Biochemist: The target is a SnoaL-like domain-containing protein from bacteria, and the binder is an antibody Fv. The site is awkward: exposed tryptophan and phenylalanine rings sit among arginines, acids and a glycine-rich loop. A binder has to cover the rings without leaving the charges unpaired. Here are the sequences.
Target: MADTDLESTLPAAVRALLDATNAGDLDGFLGAFTTSGVVDDWGREFRGEDIRRWSDAEFLGKNVTLEVTAVHRDGDVTIVLATVGGDGFNGPSTFGFAVEEGRISSMTIRA
Starting binder, VH and VL: VH: QVQLQESGPGLVKPSETLSLTCTVSGGSLADALHSWIRQPPGKGLEWIGYIGTGGGHAYNPSLRSRVTISVDTSKNQFSLKLSSVTAADTAVYYCARVTYAADDDDDYEYIWGQGTMVTVSS VL: DIQMTQSPSSLSASVGDRVTITCQASQDFPGWVNWYQQKPGKAPKLLIYDNKHLQTGVPSRFSGSGSGTDFTFTISSLQPEDIATYYCQQESPYDMTFGLGTKVDIK

The predicted pose of the binder on its target:
């Protein structure tokens, strides 16, 4: 109930990124970003080709899975609380998403 | 200002569980990573693991099967349990805190406790 | 899991010398490395974070550089108070492994 209802409130771009992540779909994950999109992982910023390198090392390469537990809005930013699974970090984490022209312009990861 | 203090038994018998607590004063556990690091006498530093707000964690793979790090927000404490200890687990144990650079702050706040010696001996 | 290979294990230099310590990660990715100073009987002190950023209050003779798997820590002009053991640390949410340390002494 809550997970299905929560995910239905997500912008389409955010849902696409989460689905690509859970499917291990690197092309789908990378394609979810705008040309100038950024991943901000605990203050470490990755852009362009560096998003792929970061994902291979620390995200999709660690078989990350995301189970959404809450969704909030903070202005134009969609805040997603999720339980993270995979081969490294495990447990609750907070994701912030900004969307521009139907794609992710910013993905922020915090604990 | 934020300070960290390790506490717990200084002597642990082999095969038992080492249990330490770090008390944070002058700040909350929120918005920070809280870590355990150890240093065997005369040797280098070994990262044990960390825990974030809400319980998200990562552990050193070489220790992962024996480590549990927990947080108790009501006491402003985080803890380490290391099971099945041997003499090789004798070390100074440090707790540490890093605060995310979430705002205009250009620096991490990186704070270590003074450390507590734990000896594993019969 | 990431291994941090730190070199050399020890060195001796004269006051005023340039000192260089290297750290190599076993896994290739956009790397993030912290550098610490530890004096006997004391907890480690962070000097450099995120490869090259100087922590507040740390003298400018300390610097860091590098990317990928190869990282370098430099003391531009060694001072007597810099006698210590120095450690690199991989800064990753999944593996925060330290190097084995470099003991720096004055000749």
């Amino acid at each position: 109930m809550a997970d299905t209802d929560l995910e239905s409130t997500l912008p389409a771009a955010v849902r696409a990124l989460l689905d690509a992540t859970n499917a291990g779909d690197l092309d789908g994950f990378l394609g979810a970003f705008t040309t100038s999109g950024v991943v901000d992982d605990w203050g470490r910023e990755f852009r362009g080709e560096d998003i792929r390198r970061w994902s291979d090392a620390e995200f999709l390469g660690k078989n990350v899975t995301l189970e959404v537990t809450a969704v909030h809005r903070d202005g134009d930013v969609t805040i997603v609380l999720a339980t993270v699974g995979g081969d490294g970090f495990n447990g609750p984490s907070t994701f912030g998403f900004a969307v521009e022209e139907g794609r992710i312009s910013s993905m922020t990861i915090r604990a | 200002q934020v300070q960290l203090q390790e506490s717990g038994p200084g002597l642990v018998k082999p095969s038992e569980t080492l249990s330490l607590t770090c008390t944070v004063s002058g700040g909350s556990l929120a918005d920070a990573l809280h870590s355990w690091i150890r240093q065997p006498p005369g040797k280098g530093l070994e990262w044990i693991g960390y825990i974030g707000t809400g319980g998200g964690h990562a552990y050193n793979p070489s220790l992962r099967s024996r480590v549990t790090i927990s947080v108790d927000t009501s006491k402003n404490q985080f803890s380490l349990k290391l099971s099945s200890v041997t003499a090789a687990d004798t070390a100074v144990y440090y707790c540490a805190r890093v605060t995310y650079a979430a705002d205009d702050d250009d620096d991490y706040e990186y704070i270590w406790g003074q450390g507590t010696m734990v000896t594993v001996s019969s | 899991d990431i291994q941090m290979t730190q070199s050399p294990s020890s060195l001796s230099a004269s006051v005023g010398d340039r000192v260089t310590i290297t750290c190599q990660a076993s896994q290739d990715f956009p790397g993030w490395v912290n550098w610490y100073q530890q004096k006997p009987g004391k907890a480690p002190k962070l000097l450099i974070y995120d490869n090259k950023h100087l922590q507040t209050g740390v003298p400018s003779r300390f610097s860091g550089s590098g990317s990928g798997t190869d990282f370098t820590f430099t003391i531009s002009s060694l001072q007597p108070e810099d006698i210590a053991t120095y450690y690199c640390q991989q800064e990753s949410p999944y593996d925060m492994t330290f190097g084995l340390g470099t003991k720096v002494d004055i000749k």
Numbering runs sequentially along each chain. I'll mark the binder's chains H: and L:, and leave target residues bare. What holds the starting design in place?

Structural biologist: Everything we discuss, poses and binding effects alike, is computed; nothing has been measured. In the model, H:Leu33 and H:Tyr100 cover Trp42, H:Tyr50 lies against Phe89, and H:His57 hydrogen-bonds to Asn90. The light chain works around Phe46, Arg44, Arg53 and Glu58.

Biochemist: The first variant carries three mutations: H:Asp107Tyr in CDR-H3, and L:Ser92Thr and L:Tyr94Arg in CDR-L3. H:Asp107 has no lasting contact, L:Ser92 hydrogen-bonds to Glu58, and L:Tyr94 rests on Glu58 and Phe89. Does this set give better affinity than the starting design has?

Structural biologist: Yes, better affinity is predicted, so all three mutations enter the working design. L:Arg94 now forms a salt bridge with Asp41 and lies against Trp42. L:Thr92 keeps only a marginal contact with Glu58, while H:Tyr108 gains a hydrogen bond to the backbone of Trp42. Pairing a positive charge with Asp41 is a plausible reason, but the three changes came together and can't be separated.

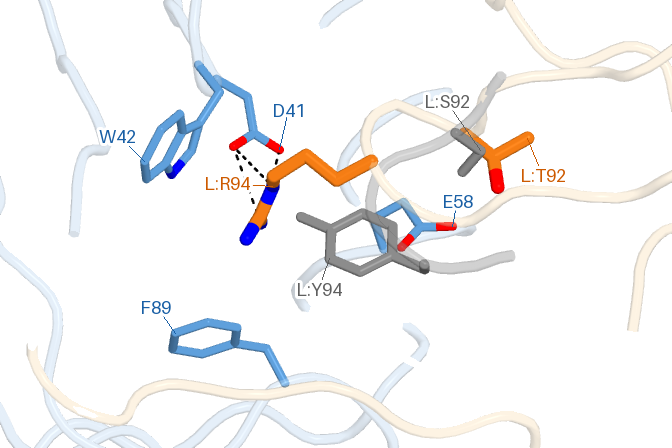
L:Tyr94Arg and L:Ser92Thr, with the old side chains in gray, the new ones in orange and target residues Asp41, Trp42, Glu58 and Phe89 in blue; the old binder is laid onto the new pose. Here and below, any dashes link polar atoms that lie close in one sampled model; the text follows the consensus of the predictions, so the two can differ.

Biochemist: Next, H:Ala58Val in CDR-H2, L:Phe29Gly in CDR-L1 and L:Arg94Tyr. H:Ala58 lightly meets Gly88 and Phe89, L:Phe29 covers Trp54, Ala57 and Glu58, and L:Arg94 has the contacts you just described. Is this variant likely to gain or lose affinity?

Structural biologist: It is likely to lose affinity, by a large margin. H:Val58 fits more closely against Gly88 and Phe89, and L:Tyr94 returns to Glu58 and Phe89. But L:Gly29 offers little to the target, and the salt bridge to Asp41 is gone. Losing an aromatic ring and a charge pair together probably hurts, though the shares are unknown.

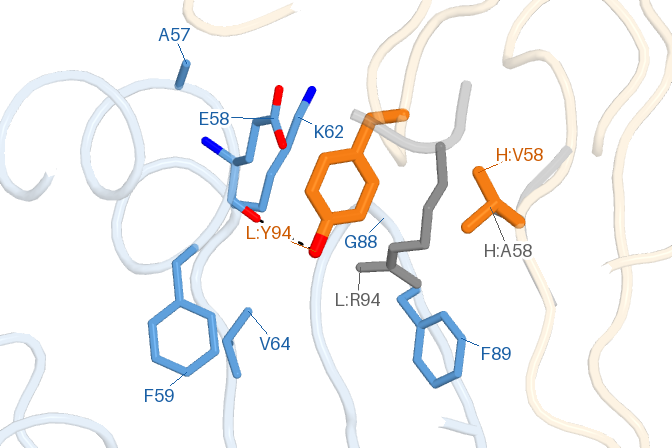
L:Arg94Tyr and H:Ala58Val beside Ala57, Glu58, Phe59, Lys62, Val64, Gly88 and Phe89, with the old binder laid onto the new pose.

Biochemist: The working design is unchanged, then. Now H:Ala58Val comes with two CDR-L1 mutations, L:Pro30Ile and L:Trp32Tyr. L:Pro30 touches Phe46, Asp50 and Arg53; L:Trp32 covers Arg44 and Phe46. What happens to binding?

Structural biologist: Binding probably deteriorates. L:Ile30 keeps its predecessor's contacts and adds Trp54, but L:Tyr32 reaches only Arg44, and L:Phe29 lets go of Ala57 and Glu58. The smaller ring at L:32 covers less of the target, which may contribute. H:Val58 has now appeared in two weaker sets, never alone.

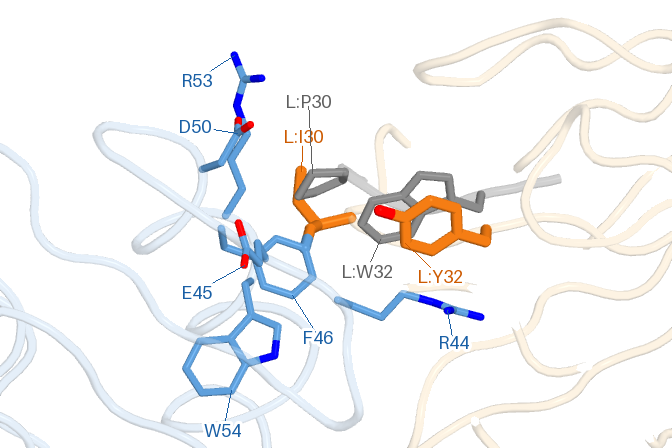
L:Pro30Ile and L:Trp32Tyr near Arg44, Glu45, Phe46, Asp50, Arg53 and Trp54.

Biochemist: Back to the working design for L:Asp28Glu in CDR-L1 with L:Thr92Ser. L:Asp28 forms a salt bridge with Arg53, and L:Thr92 only grazes Glu58. Does the pair bring better affinity?

Structural biologist: No, much poorer affinity is predicted. Yet L:Glu28 keeps the salt bridge, and L:Ser92 regains the hydrogen bond to Glu58. The visible losses are elsewhere: L:Pro93 leaves Phe46 and Glu58, and L:Arg94 leaves Trp42. Those contacts don't clearly explain so large a drop.

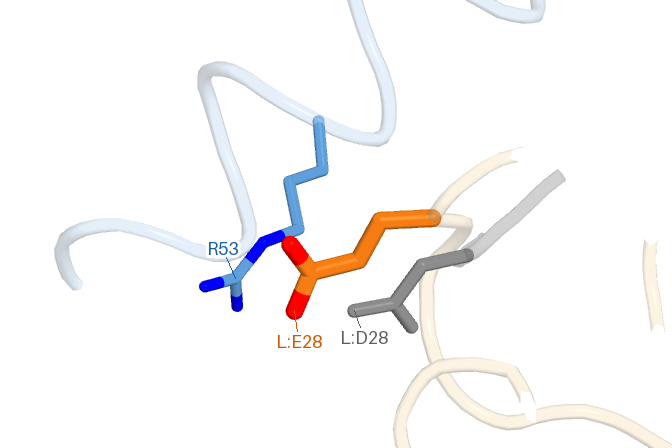
L:Asp28Glu facing Arg53.

Biochemist: Then take the same position with the opposite charge, L:Asp28Lys alone. The aspartate's partner is still Arg53. Would this variant gain or lose affinity?

Structural biologist: It is likely to lose affinity. L:Lys28 sits against Arg53, placing two positive charges side by side, and that repulsion is a reasonable explanation here. Charge can't be the whole story at L:28, since the glutamate set kept the right sign and still fell.

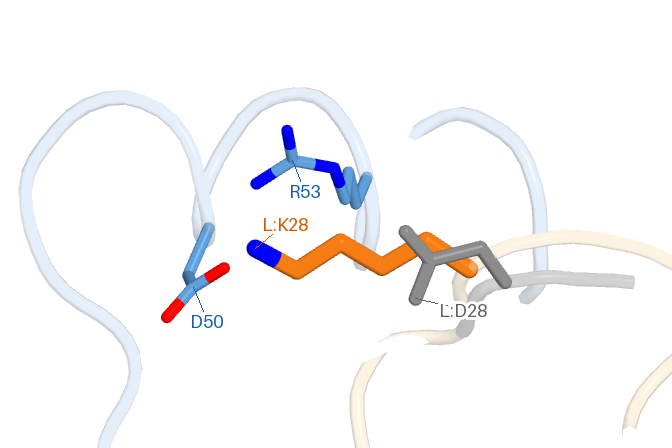
L:Asp28Lys with Asp50 and Arg53.

Biochemist: Over to CDR-H2, with H:His57Tyr alone. H:His57 touches Asn90, and both its backbone and its side chain hydrogen-bond to that residue's backbone. What happens to binding when tyrosine replaces it?

Structural biologist: Binding probably deteriorates. H:Tyr57 keeps the backbone pairing and the contact with Asn90 but loses the side-chain hydrogen bond. Contacts also disappear farther away, including H:Tyr108's bond to the backbone of Trp42 and L:Pro30's contact with Phe46. The model doesn't show which loss matters.

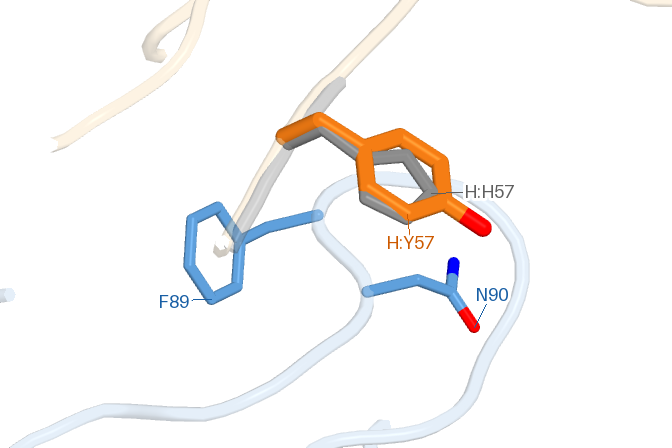
H:His57Tyr at Phe89 and Asn90.

Biochemist: The histidine stays. The next variant joins H:Tyr100Asn in CDR-H3 with L:Asp50Tyr in CDR-L2. H:Tyr100 rests on Gly43, and L:Asp50 forms a salt bridge with Arg44. Better affinity than the working design?

Structural biologist: No, far poorer affinity is predicted. H:Asn100 meets Trp42 and Gly43 only in passing, and L:Tyr50 has little hold on Arg44. H:Tyr108 also loses its contacts with Trp42 and Arg44. Giving up the negative charge opposite Arg44 is a likely factor, but the asparagine came with it.

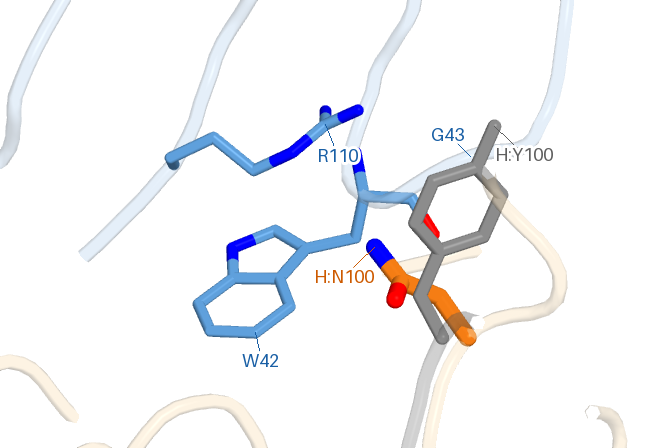
H:Tyr100Asn near Trp42, Gly43 and Arg110.

Biochemist: What about L:Thr92Pro in CDR-L3, on its own? The threonine has only that marginal contact with Glu58. Is affinity likely to move?

Structural biologist: Likely neither way; the model expects affinity to hold, and the working design stays as it is. L:Pro92 has no lasting contact with the target. Nearby, L:Pro93 trades Arg44 for Trp42. The threonine was contributing little, so there was probably little to lose.

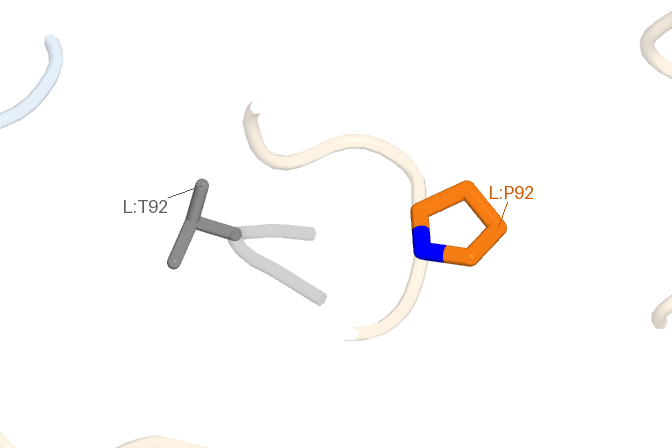
L:Thr92Pro, with the old binder laid onto the new pose and no target residue close enough to be drawn.

Biochemist: Return to CDR-L1 for L:Pro30Tyr alone. The proline touches Phe46, Asp50 and Arg53. What happens to binding with a tyrosine there?

Structural biologist: Binding probably improves, and L:Tyr30 joins the working design. It still covers Phe46 and Asp50, and now hydrogen-bonds to Asp50. The pose shifts too: H:Arg64 reaches Asp87, L:Phe29's backbone hydrogen-bonds to Arg44, and H:Tyr100 and H:Tyr108 lose their earlier contacts. A ring with a polar hydroxyl suits a spot where a phenylalanine adjoins an acid, which probably helps.

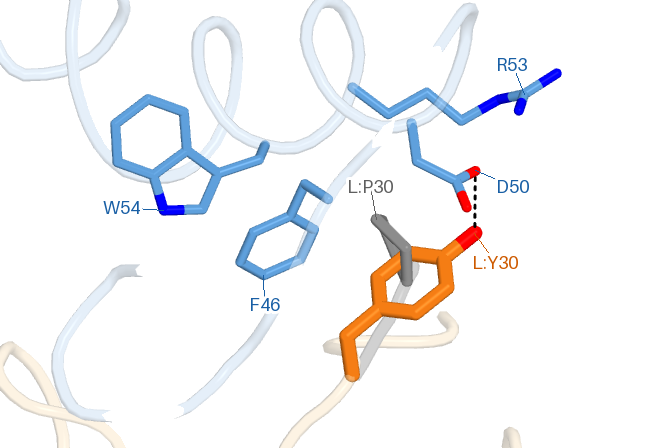
L:Pro30Tyr among Phe46, Asp50, Arg53 and Trp54.

Biochemist: On that new basis, consider H:Asp103Asn in CDR-H3 with L:Gly31Leu, right beside the new tyrosine. H:Asp103 has no lasting contact, and L:Gly31 just brushes Arg44. Does the pair improve affinity?

Structural biologist: No, the prediction is much poorer affinity. Neither new side chain settles on the target, and L:Phe29 loses its backbone hydrogen bond to Arg44. Leucine is bulkier and less flexible than glycine, so it may disturb the loop, but the pairing leaves that unproven.

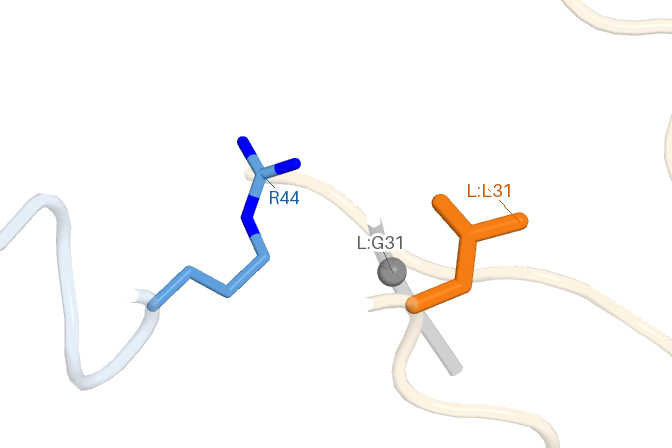
L:Gly31Leu near Arg44.

Biochemist: H:His57Tyr deserves another look now that L:Tyr30 is present. H:His57 has the same bonds to Asn90 as before. Gain or loss this time?

Structural biologist: Likely neither; affinity probably holds. The tyrosine again keeps the backbone pairing and loses the side-chain hydrogen bond, but this time no contacts vanish elsewhere. So that one bond seems not to be decisive, and the earlier drop may have come from the more distant losses. The working design keeps histidine.

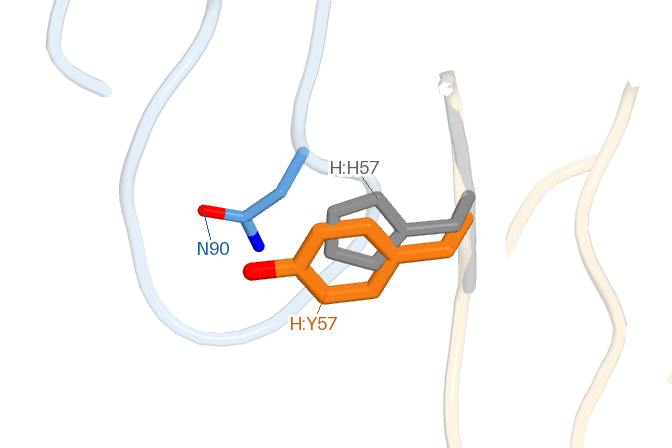
H:His57Tyr at Asn90, in the design that carries L:Tyr30.

Biochemist: Its neighbor in CDR-H2 is next, with H:Tyr50Gln. The tyrosine lies against both Trp42 and Phe89. What happens to binding?

Structural biologist: Binding probably deteriorates, and severely. H:Gln50 makes no lasting contact, and L:Arg94 drops away from Gly88. With a single mutation, the inference is fairly direct: a polar, non-aromatic chain is a poor replacement for a ring between two aromatic residues.

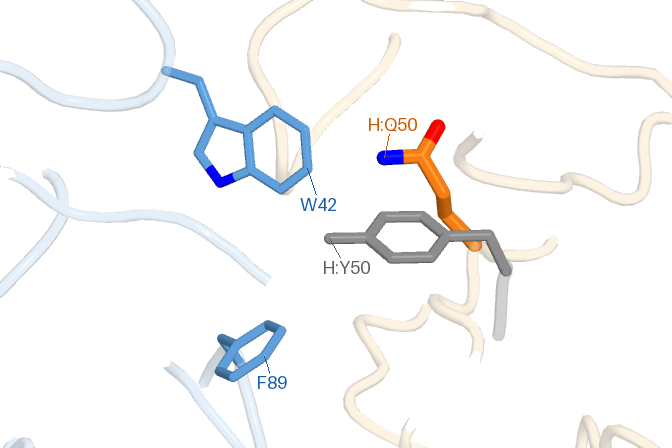
H:Tyr50Gln beside Trp42 and Phe89.

Biochemist: Try a gentler change in CDR-H3, H:Tyr100Phe, which removes just a hydroxyl. In the present pose H:Tyr100 has no lasting contact with the target. Is affinity better than the working design's?

Structural biologist: No, about equal affinity is predicted. H:Phe100 is equally uninvolved, so the missing hydroxyl probably had no partner on the target.

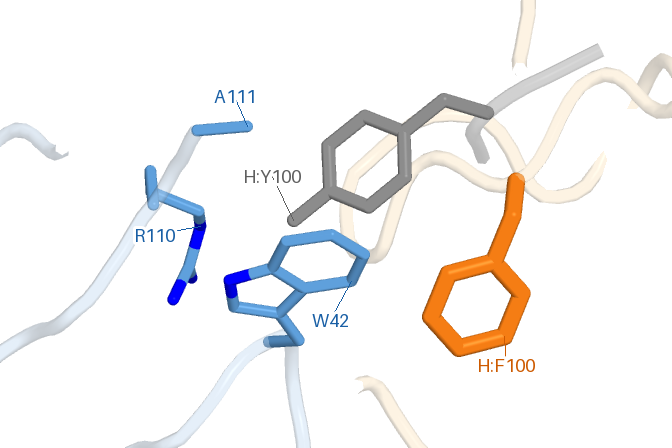
H:Tyr100Phe with Trp42, Arg110 and Ala111.

Biochemist: Then a harsher change at that position, H:Tyr100Pro, together with H:His57Tyr. H:His57 still bonds to Asn90, and H:Tyr100 is still idle. Would this variant gain or lose affinity?

Structural biologist: Likely neither; the computed affinity stays level. H:Tyr57 behaves as it did alone, and H:Pro100 makes no lasting contact. That fits a position with little role in this pose. Neither mutation is kept.

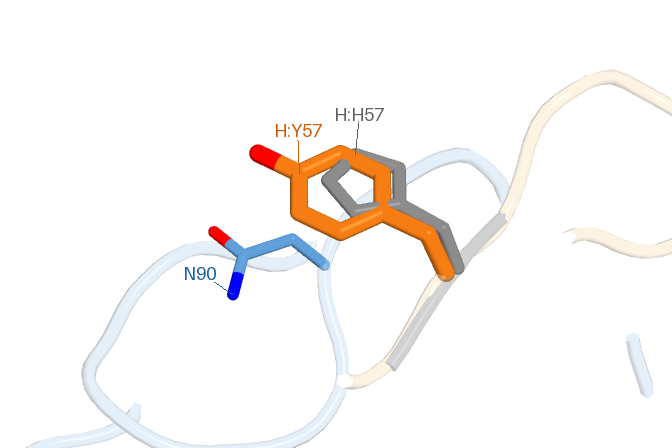
H:His57Tyr at Asn90, from the variant that also carries H:Tyr100Pro.

Biochemist: Now H:His34Trp in CDR-H1 with L:Trp32Tyr in CDR-L1. H:His34 doesn't contact the target, while L:Trp32 covers Arg44. What happens to binding?

Structural biologist: Binding probably improves, and both mutations enter the working design. The contacts don't show why: H:Trp34 stays off the target, and L:Tyr32 only skims Gly43. The benefit might lie within the antibody itself, but that is a guess. The same L:32 mutation sat in a weaker set earlier, so its own effect remains open.

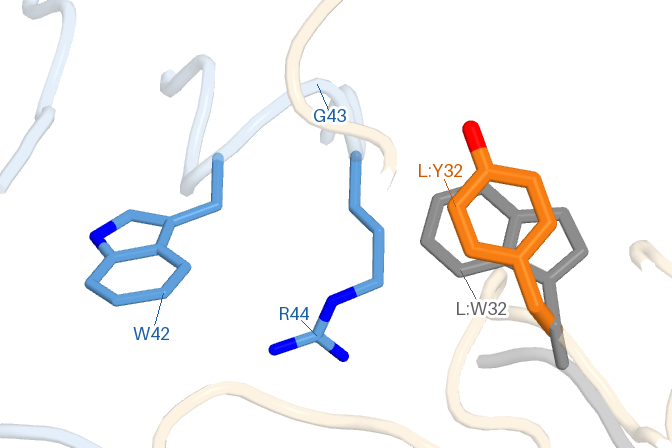
L:Trp32Tyr near Trp42, Gly43 and Arg44.

Biochemist: With those in place, H:Ala102Ser in CDR-H3 joins L:Gln27Ile in CDR-L1. H:Ala102 rests on Trp42, and L:Gln27 glances off Arg53 and Ala57. Does the pair give better affinity?

Structural biologist: No, about equal affinity is predicted, so neither is adopted. H:Ser102 keeps Trp42 and adds Arg110, L:Ile27 stays marginal at Ala57, and L:Tyr32 regains Arg44. Both swaps are modest in size, and the main contacts survive.

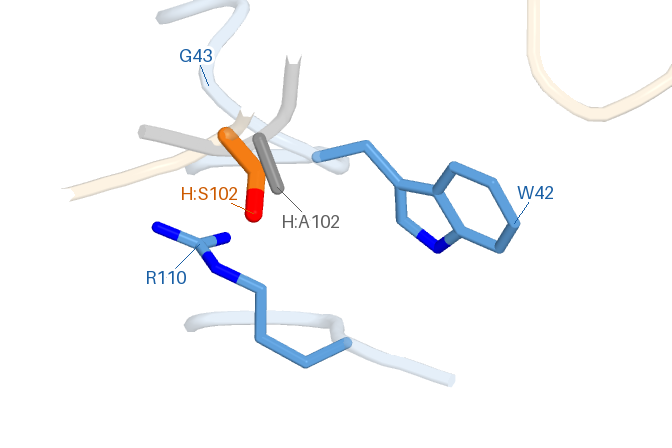
H:Ala102Ser near Trp42, Gly43 and Arg110.

Biochemist: H:Ala58 in CDR-H2 has so far changed only in company. Here is H:Ala58Trp alone, replacing a small residue that lightly meets Gly88 and Phe89. Is it likely to gain or lose affinity?

Structural biologist: It is likely to lose affinity, and heavily. H:Trp58 does cover Lys62, Gly88 and Phe89, but H:Tyr50 loses its place on Phe89 and L:Arg94 leaves Gly88. The large ring probably crowds out contacts worth more than those it brings.

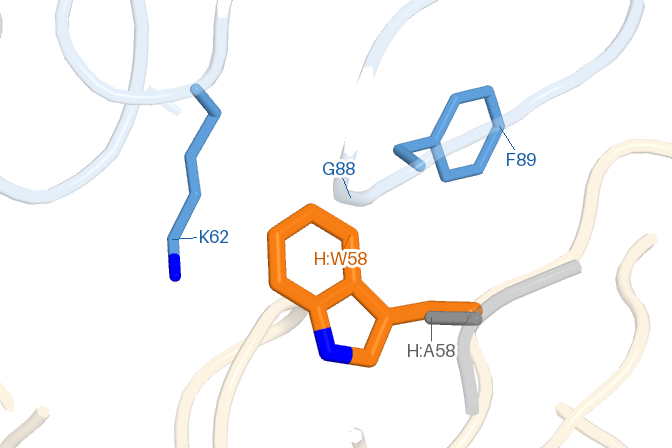
H:Ala58Trp with Lys62, Gly88 and Phe89.

Biochemist: And H:Gly55Val, also in CDR-H2? The glycine lightly meets Asn90 and Pro92. What happens to binding?

Structural biologist: Binding probably deteriorates, again by a large margin. H:Val55 gains a contact with Phe89, so missing contact isn't the explanation. More likely the loop needs glycine's small size or flexibility there.

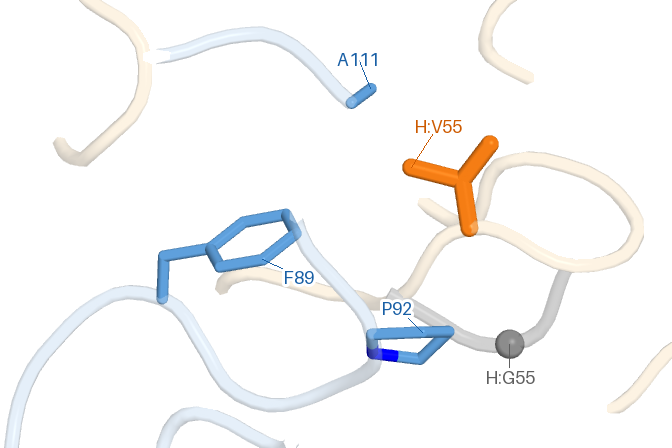
H:Gly55Val with Phe89, Pro92 and Ala111, the old binder laid onto the new pose.

Biochemist: So which design stands at the end?

Structural biologist: The one with H:Trp34, H:Tyr107, L:Tyr30, L:Tyr32, L:Thr92 and L:Arg94. Its predicted affinity is far better than the starting design's.
Final binder, VH and VL: VH: QVQLQESGPGLVKPSETLSLTCTVSGGSLADALWSWIRQPPGKGLEWIGYIGTGGGHAYNPSLRSRVTISVDTSKNQFSLKLSSVTAADTAVYYCARVTYAADDDDYYEYIWGQGTMVTVSS VL: DIQMTQSPSSLSASVGDRVTITCQASQDFYGYVNWYQQKPGKAPKLLIYDNKHLQTGVPSRFSGSGSGTDFTFTISSLQPEDIATYYCQQETPRDMTFGLGTKVDIK

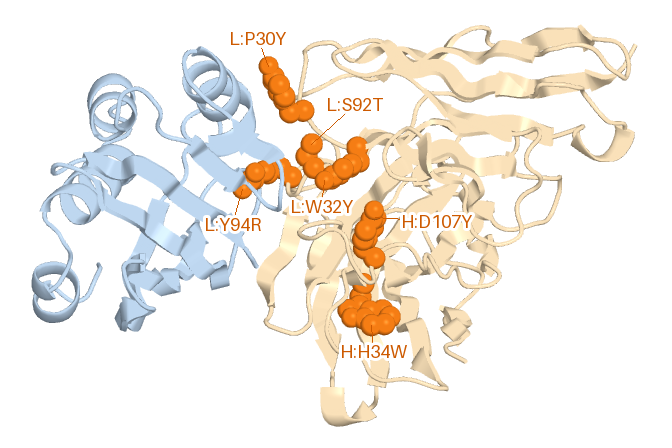
The whole final complex, target in pale blue and binder in pale orange, with the side chains that differ from the start shown as orange spheres.

Biochemist: What does this target want from a binder?

Structural biologist: The predictions favor an aromatic residue at H:50 for Phe89, with small neighbors. Tryptophan at H:58 and valine at H:55 each cost a lot alone, even though both added contact. Around Trp42, H:Leu33, H:Tyr100 and H:Ala102 supply the cover in the final model, though H:100 tolerated phenylalanine when it was idle.

Biochemist: And the charged side?

Structural biologist: Tyrosine at L:30 suits Phe46 and Asp50. Arginine at L:94 faces Asp41 and Glu58, and H:Arg64 pairs with Asp87; the case for L:94 is good but rests on grouped mutations. Avoid a positive charge at L:28, near Arg53. Keeping aspartate there, and at L:50, looks prudent, though the glutamate and tyrosine tests were grouped too. Glycine at L:31 also looks safer, with the same doubt.

Biochemist: Where is there freedom?

Structural biologist: L:92 accepted proline without a predicted cost, and H:57 accepted tyrosine once L:Tyr30 was present. The broader lesson is that added contact isn't enough: on this surface, the predictions favor matched charges and well-placed rings over sheer bulk.